Client: My target is the Escherichia coli antirestriction protein KlcA: MNTQDQPVTASLVAEAQRLDFLPTYFGPRLMMRGEALVYAWLRRLCERYNGAYWHYYTLSDGGFYLAPDLAERLEIEVDGNGFRGELSADAAGIVATLFALGQLAAEIAGTDAADALIDRYHFLRGFAAGHPEAAAIYRAID

My starting antibody Fv is: VH: QVQLVQSGAEVKKPGASVKVSCKAFGYDFDMYVIHWVRQAPGQGLEWVGWIFPPLGLTNYAQKFQGRVTMTRDTSISTAYMELSRLRSDDTAVYYCARNGSSRDPEAIWGQGTMVTVSS VL: DIQMTQSPSSVSASVGDRVTIACRASESVDNYLNWYQQRPGKAPQLLIYAASKLQSGVPSRFSGSGSGTDFTLTINSLQPEDFATYYCQQFLSPRWTFGGGTKLEIK

Folding the sequences together gives this model.
């Protein structure tokens, strides 16, 4: 994979703009379930996770993700593919968001809203290719 | 041409397992859910479950929970359904099907795999 | 799960007849409803999607109507190739559910 010409960038959502984030990216009807799925996935993937404040990130190509505001690396275990490794909180947030997007899109497959979530999933997956922890992220979501 | 091609017919004894494959052609395997549906002889259509290929996420009908496992290999665009502890009432044609979407509204079905469970 | 009730379970009809098949959902599925035709020994084939939209290659004598909970498939001027079993299916929920089927037989 060689996509180095114009990398996708992530921008932290400022406090003043947080109220618009979830309705914009999950849509107003799905935002509560979408947010809940992100948090539930991190709990499932990381046994020691016990809550945190979460940052919101927009991607320059139209993707997005959430990540917990934690300084420690998180031990991530993915039952389905056998991955076990440590990720930064940022990388763990990307993984949790990818699983949440995939699950939500599959739950409503065939609808217009599902198509939008599939696009968000692929934008975020593409962004992960340029992440410093790309190899671990891709193993976790394989 | 968009299509799903399934593995051949199987004859099994009660208590055995069966694994049916479903290979996708002509579309992006990672953009769609694959459903599994079965049809006993002379009966209607019964949903077994779905898999989302990029992540391997699954959801199963309650009556199959604990006996069915759905997997995939995205490198060969193939989905699998394994049903264990087979009973005679598992005798059916098993179909895989791709959902339609607003971009491609066609729901696509495989040709079916007959699984016969007999003593 | 969303229950789909289909009626009648069978119909005897002649070439040239008009046939109407009903499908009712236990709760609203908006327009997320498909109609399939199934010939003996074959996989189901899509006729109508989104309640009323004709799949490519399907003759115009087939039509679908309805939204929410009540849906209808109509076949105008039956042809010999139309004698098959028809199923409705909701896809609002990813836990797909199907009507019990309507077998259309030659009189």
């Amino acid at each position: 994979m060689n996509t180095q010409d114009q990398p996708v960038t992530a921008s932290l959502v400022a406090e003043a703009q947080r109220l618009d984030f979830l309705p914009t990216y999950f849509g107003p009807r799905l935002m509560m379930r979408g947010e809940a799925l992100v948090y539930a996935w991190l709990r499932r993937l990381c046994e020691r996770y016990n809550g945190a404040y979460w940052h919101y990130y927009t991607l320059s190509d139209g993707g997005f993700y959430l990540a917990p505001d934690l300084a420690e690396r998180l031990e991530i275990e993915v039952d389905g593919n056998g991955f076990r490794g440590e990720l930064s909180a940022d990388a763990a947030g990307i993984v949790a968001t990818l699983f949440a997007l995939g699950q939500l899109a599959a739950e409503i497959a065939g609808t217009d809203a599902a198509d939008a979530l599939i696009d968000r999933y692929h934008f975020l997956r593409g962004f992960a290719a340029g992440h410093p922890e790309a190899a671990a992220i891709y193993r976790a979501i394989d | 041409q968009v299509q799903l091609v399934q593995s051949g017919a199987e004859v099994k004894k009660p208590g055995a397992s069966v694994k049916v494959s479903c290979k996708a052609f002509g579309y992006d395997f990672d953009m769609y859910v694959i459903h599994w549906v079965r049809q006993a002889p002379g009966q209607g259509l019964e949903w077994v479950g779905w898999i989302f290929p990029p992540l391997g996420l699954t959801n199963y009908a309650q009556k199959f929970q604990g006996r069915v496992t759905m997997t995939r290999d995205t490198s060969i665009s193939t989905a699998y359904m394994e049903l264990s502890r087979l009973r005679s009432d598992d005798t059916a044609v098993y179909y895989c099907a791709r959902n339609g979407s607003s971009r491609d509204p066609e729901a696509i079905w495989g040709q079916g795999t007959m699984v016969t469970v007999s003593s | 799960d969303i229950q789909m009730t289909q009626s009648p379970s069978s119909v005897s009809a002649s070439v040239g007849d008009r046939v109407t098949i009903a499908c009712r959902a236990s709760e609203s599925v908006d327009n997320y409803l498909n109609w399939y035709q199934q010939r003996p020994g074959k996989a189901p084939q899509l006729l109508i999607y989104a309640a009323s939209k004709l799949q490519s290659g399907v003759p115009s004598r087939f039509s679908g109507s309805g939204s929410g909970t009540d849906f209808t498939l109509t076949i105008n001027s039956l042809q010999p190739e139309d004698f098959a079993t028809y199923y409705c299916q909701q896809f609002l929920s990813p836990r797909w559910t199907f009507g019990g089927g309507t077998k259309l037989e030659i009189k």

How does it sit?

Consultant: All structures and outcomes here are computed, with no experimental check. Numbering runs sequentially along each chain. CDR-H2 lays heavy Trp50, Phe52, Leu55 and Leu57 on a largely nonpolar helical surface. CDR-H3 meets target Asp112, Asp115 and Asp119, while the light chain touches target Glu107, Gly110 and Thr111.

Client: What does light Y32H do?

Consultant: It ranks worse than the start. In CDR-L1, tyrosine rests against target Thr111, which histidine hardly reaches. The larger ring probably covers this target loop better.

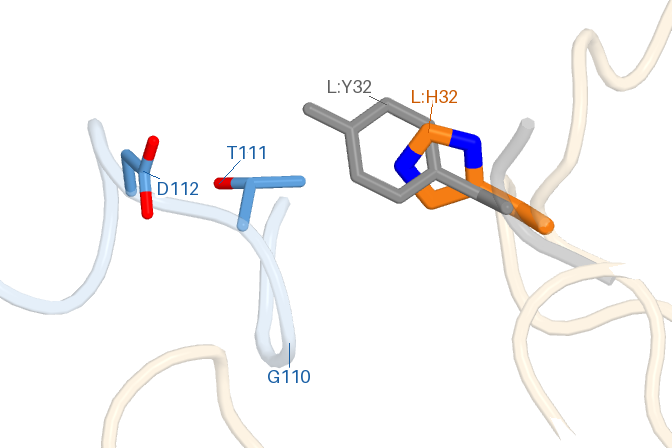
Light Y32H, with the old side chain gray, the new one orange, and target Gly110, Thr111 and Asp112 blue. These views use one predicted model apiece and draw its polar contacts as dashes; the text follows the consensus of the predictions, so the two can differ.

Client: And heavy S102R?

Consultant: The calculation disfavors it. This CDR-H3 serine hydrogen-bonds to target Asp112 and Asp115. Arginine bonds to the former's backbone and forms a salt bridge with the latter, but charge pairing apparently offers no advantage over serine's compact fit.

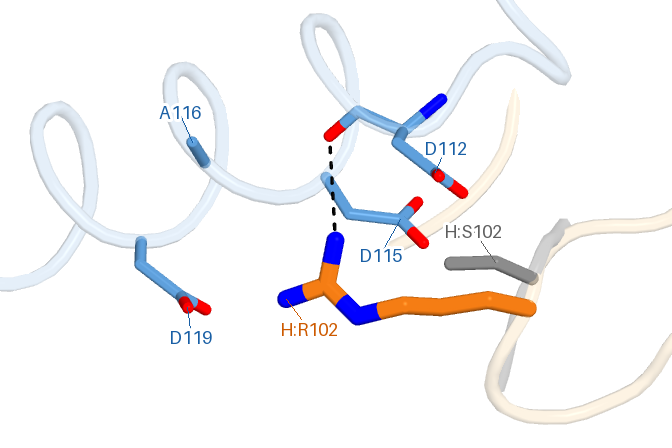
Heavy S102R beside target Asp112, Asp115 and Asp119.

Client: What about heavy L55M/S102H?

Consultant: This mutant is a poorer predicted binder. Methionine keeps leucine's contacts with target Phe99, Tyr121 and Ile141 and adds Leu98. Histidine still bonds to target Asp112 but loses serine's bonds to Asp115. That loss may matter, though neither change is isolated.

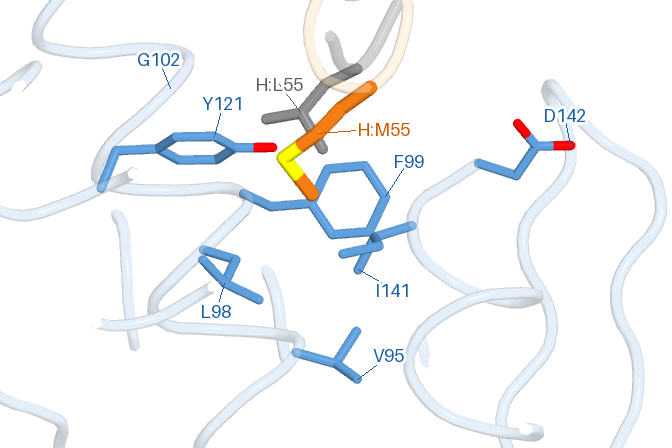
Heavy L55M among target Leu98, Phe99, Tyr121 and Ile141.

Client: Heavy G100S?

Consultant: It ranks about level, so the start remains the running best. Either residue only grazes target Gly110, suggesting that this CDR-H3 position contributes little directly.

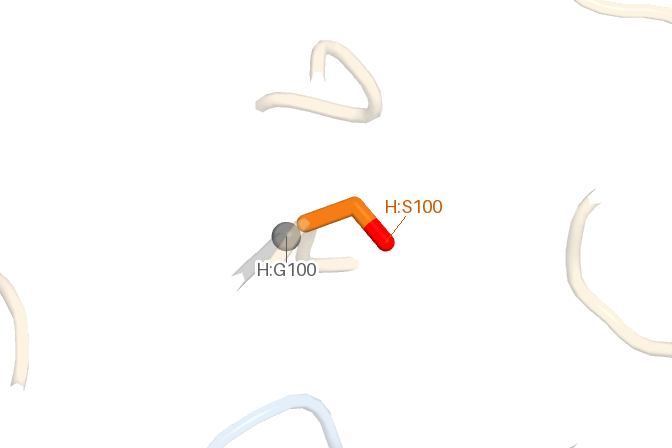
Heavy G100S, with no target residue close enough to draw.

Client: How about heavy M31Y with light F91Y?

Consultant: The pair is favored and becomes the running best. In CDR-H1, tyrosine lies against target Ile118 and His122, as methionine does. In CDR-L3, either ring meets target Gly110. These unchanged contacts neither explain the gain nor show which change supplies it.

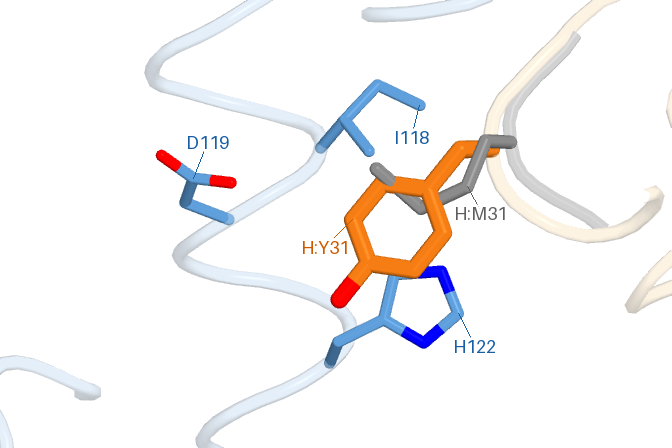
Heavy M31Y near target Ile118, Asp119 and His122.

Client: From there, heavy Y31S?

Consultant: The predicted effect is slightly positive, and serine is carried forward. It exchanges packing against target Ile118 and His122 for a hydrogen bond to that histidine. A small polar partner seems to serve at least as well as a bulky ring.

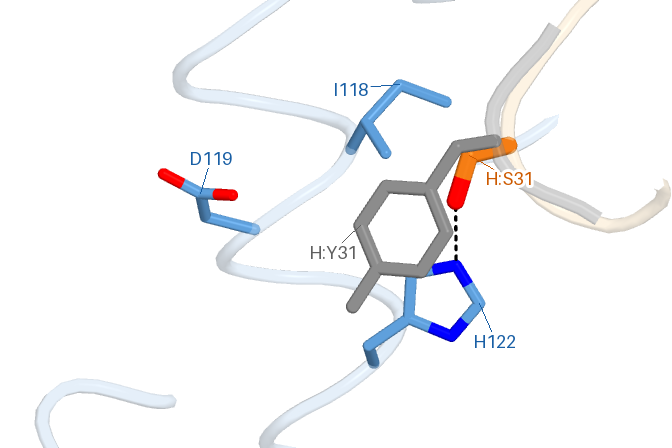
Heavy Y31S near target Ile118, Asp119 and His122.

Client: What of heavy S102R with light Y32D?

Consultant: It is expected to be a weaker binder than the running best. Arginine replaces serine's hydrogen bond to target Asp112 with a salt bridge, while aspartate largely gives up tyrosine's contact with target Thr111. Either change could be responsible.

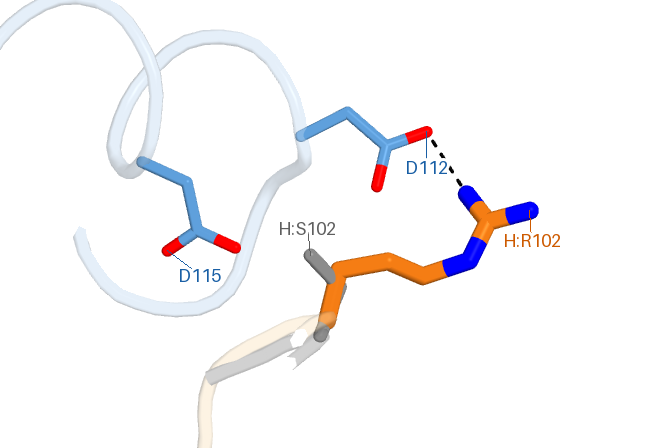
Heavy S102R beside target Asp112 and Asp115.

Client: And heavy S31T/F52L?

Consultant: This ranks far worse. Threonine touches target Ile118 but lacks serine's bond to His122. Phenylalanine spans target Gly102, Ala106 and Ile118, whereas leucine retains only Gly102. Small helix residues leave a shallow surface that may suit a flat ring, although the two changes' effects cannot be separated.

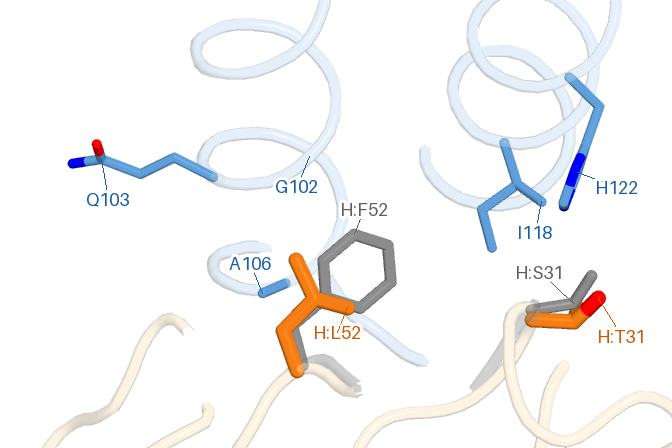
Heavy S31T/F52L with target Gly102, Ala106, Ile118 and His122.

Client: Heavy L55Q?

Consultant: The predicted effect is strongly negative. Leucine nestles among target Phe99, Tyr121 and Ile141. Glutamine keeps only Phe99 of these and hydrogen-bonds to the backbone of target Leu98. That bond probably cannot repay the lost packing and the cost of stripping water from an amide.

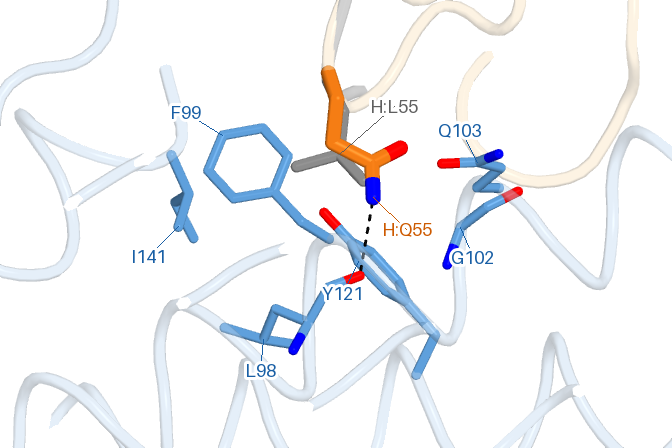
Heavy L55Q among target Leu98, Phe99, Tyr121 and Ile141.

Client: What about heavy S102R with light L92Y?

Consultant: The predicted effect is roughly neutral, and neither change is kept. Arginine again trades a hydrogen bond to target Asp112 for a salt bridge. In CDR-L3, leucine and tyrosine both merely brush target Glu107. The contacts do not explain why arginine is tolerated here.

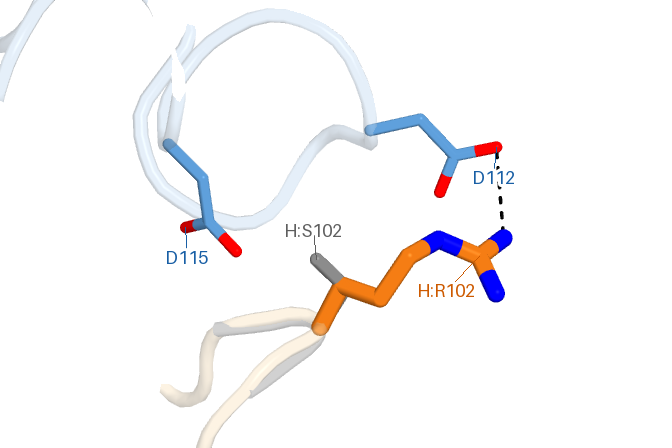
Heavy S102R with target Asp112 and Asp115.

Client: How does heavy S101H fare?

Consultant: It is disfavored. This CDR-H3 serine scarcely meets the target, while histidine presses against target Asp115 and hydrogen-bonds to it. However, the backbone hydrogen bond between heavy Asp30 and target His122 disappears, so the added bulk may shift the fit elsewhere.

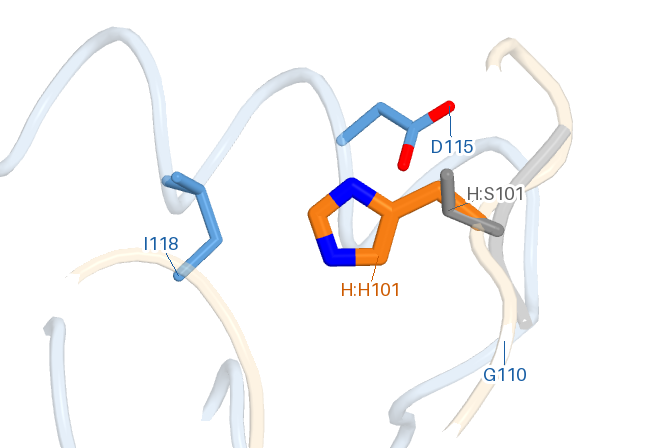
Heavy S101H near target Gly110, Asp115 and Ile118.

Client: And heavy D30N/L57Y?

Consultant: This mutant is a far poorer predicted binder. Asparagine loses aspartate's backbone hydrogen bond to target His122. Tyrosine keeps leucine's contacts with target Trp41, Phe99 and Gln103, adding Gly102 and a bond to the Phe99 backbone. Yet heavy Phe52 loses target Ile118, and heavy Leu55 loses target Tyr121. The ring may displace its neighbors, but neither change is tested alone.

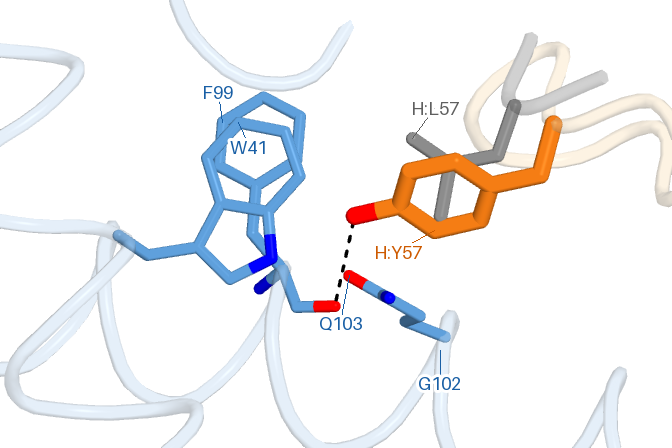
Heavy L57Y against target Trp41, Phe99, Gly102 and Gln103.

Client: What about light D30E/P94G?

Consultant: It ranks better and becomes the running best. In CDR-L1, aspartate has no stable partner, whereas the longer glutamate forms a salt bridge with target Arg29. In CDR-L3, proline's packing against target Glu107 gives way to a hydrogen bond between backbones, plausibly helped by glycine's flexibility and free NH. Heavy Trp50 also gains contact with target Glu107. Either change, or both, may supply the benefit.

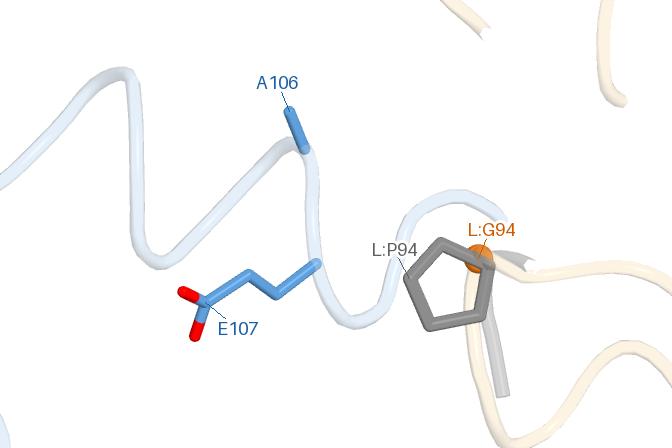
Light P94G beside target Ala106 and Glu107.

Client: And heavy N99M/S101N?

Consultant: The calculation disfavors this CDR-H3 pair. Methionine loosens the contact that heavy Asn99 makes with target Ala109, while heavy Asn101 settles against target Asp115, which serine only skims. The links from heavy Asp30 to target His122 and light Glu30 to target Arg29 also vanish, suggesting a wider disturbance.

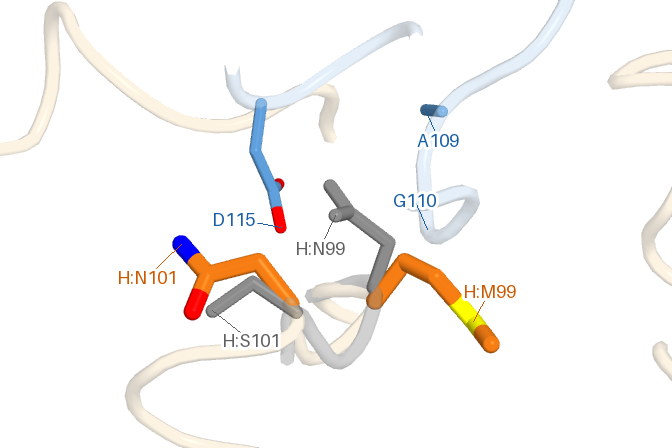
Heavy N99M/S101N near target Ala109, Gly110 and Asp115.

Client: Which design leads overall?

Consultant: The one carrying heavy M31S and light D30E/F91Y/P94G. It ranks far better than the start, with a confidently predicted interface.

Its sequence is: VH: QVQLVQSGAEVKKPGASVKVSCKAFGYDFDSYVIHWVRQAPGQGLEWVGWIFPPLGLTNYAQKFQGRVTMTRDTSISTAYMELSRLRSDDTAVYYCARNGSSRDPEAIWGQGTMVTVSS VL: DIQMTQSPSSVSASVGDRVTIACRASESVENYLNWYQQRPGKAPQLLIYAASKLQSGVPSRFSGSGSGTDFTLTINSLQPEDFATYYCQQYLSGRWTFGGGTKLEIK

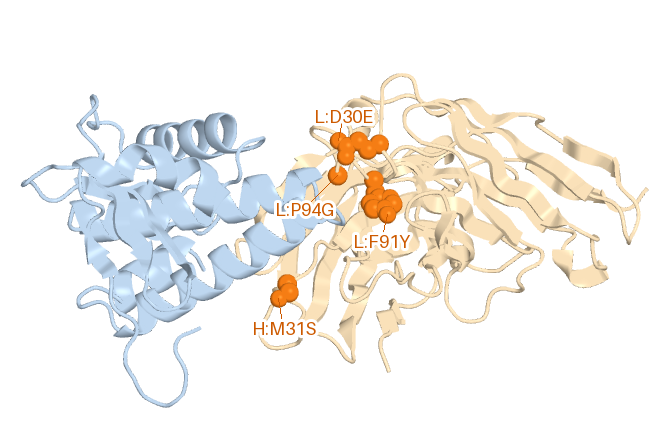
The whole final complex, with the target pale blue, the binder pale orange and side chains that differ from the start as orange spheres.

Client: So what does KlcA want from a binder?

Consultant: The predictions favor a nonpolar CDR-H2 core on the target's helices, with an aromatic ring at heavy 52 and leucines at heavy 55 and 57. The evidence is most direct for heavy Leu55. Around that core, they favor small hydrogen-bonding serines at heavy 31 and 102, and light Tyr32 against target Thr111. Light Glu30 and Gly94 are favored as a pair, reaching target Arg29 and the Glu107 backbone.

They argue against a polar amide at heavy 55, smaller residues at light 32, and extra bulk at heavy 101 or 102, where even arginine facing the acidic patch brings no gain. Judge any new bond alongside the contacts lost around it.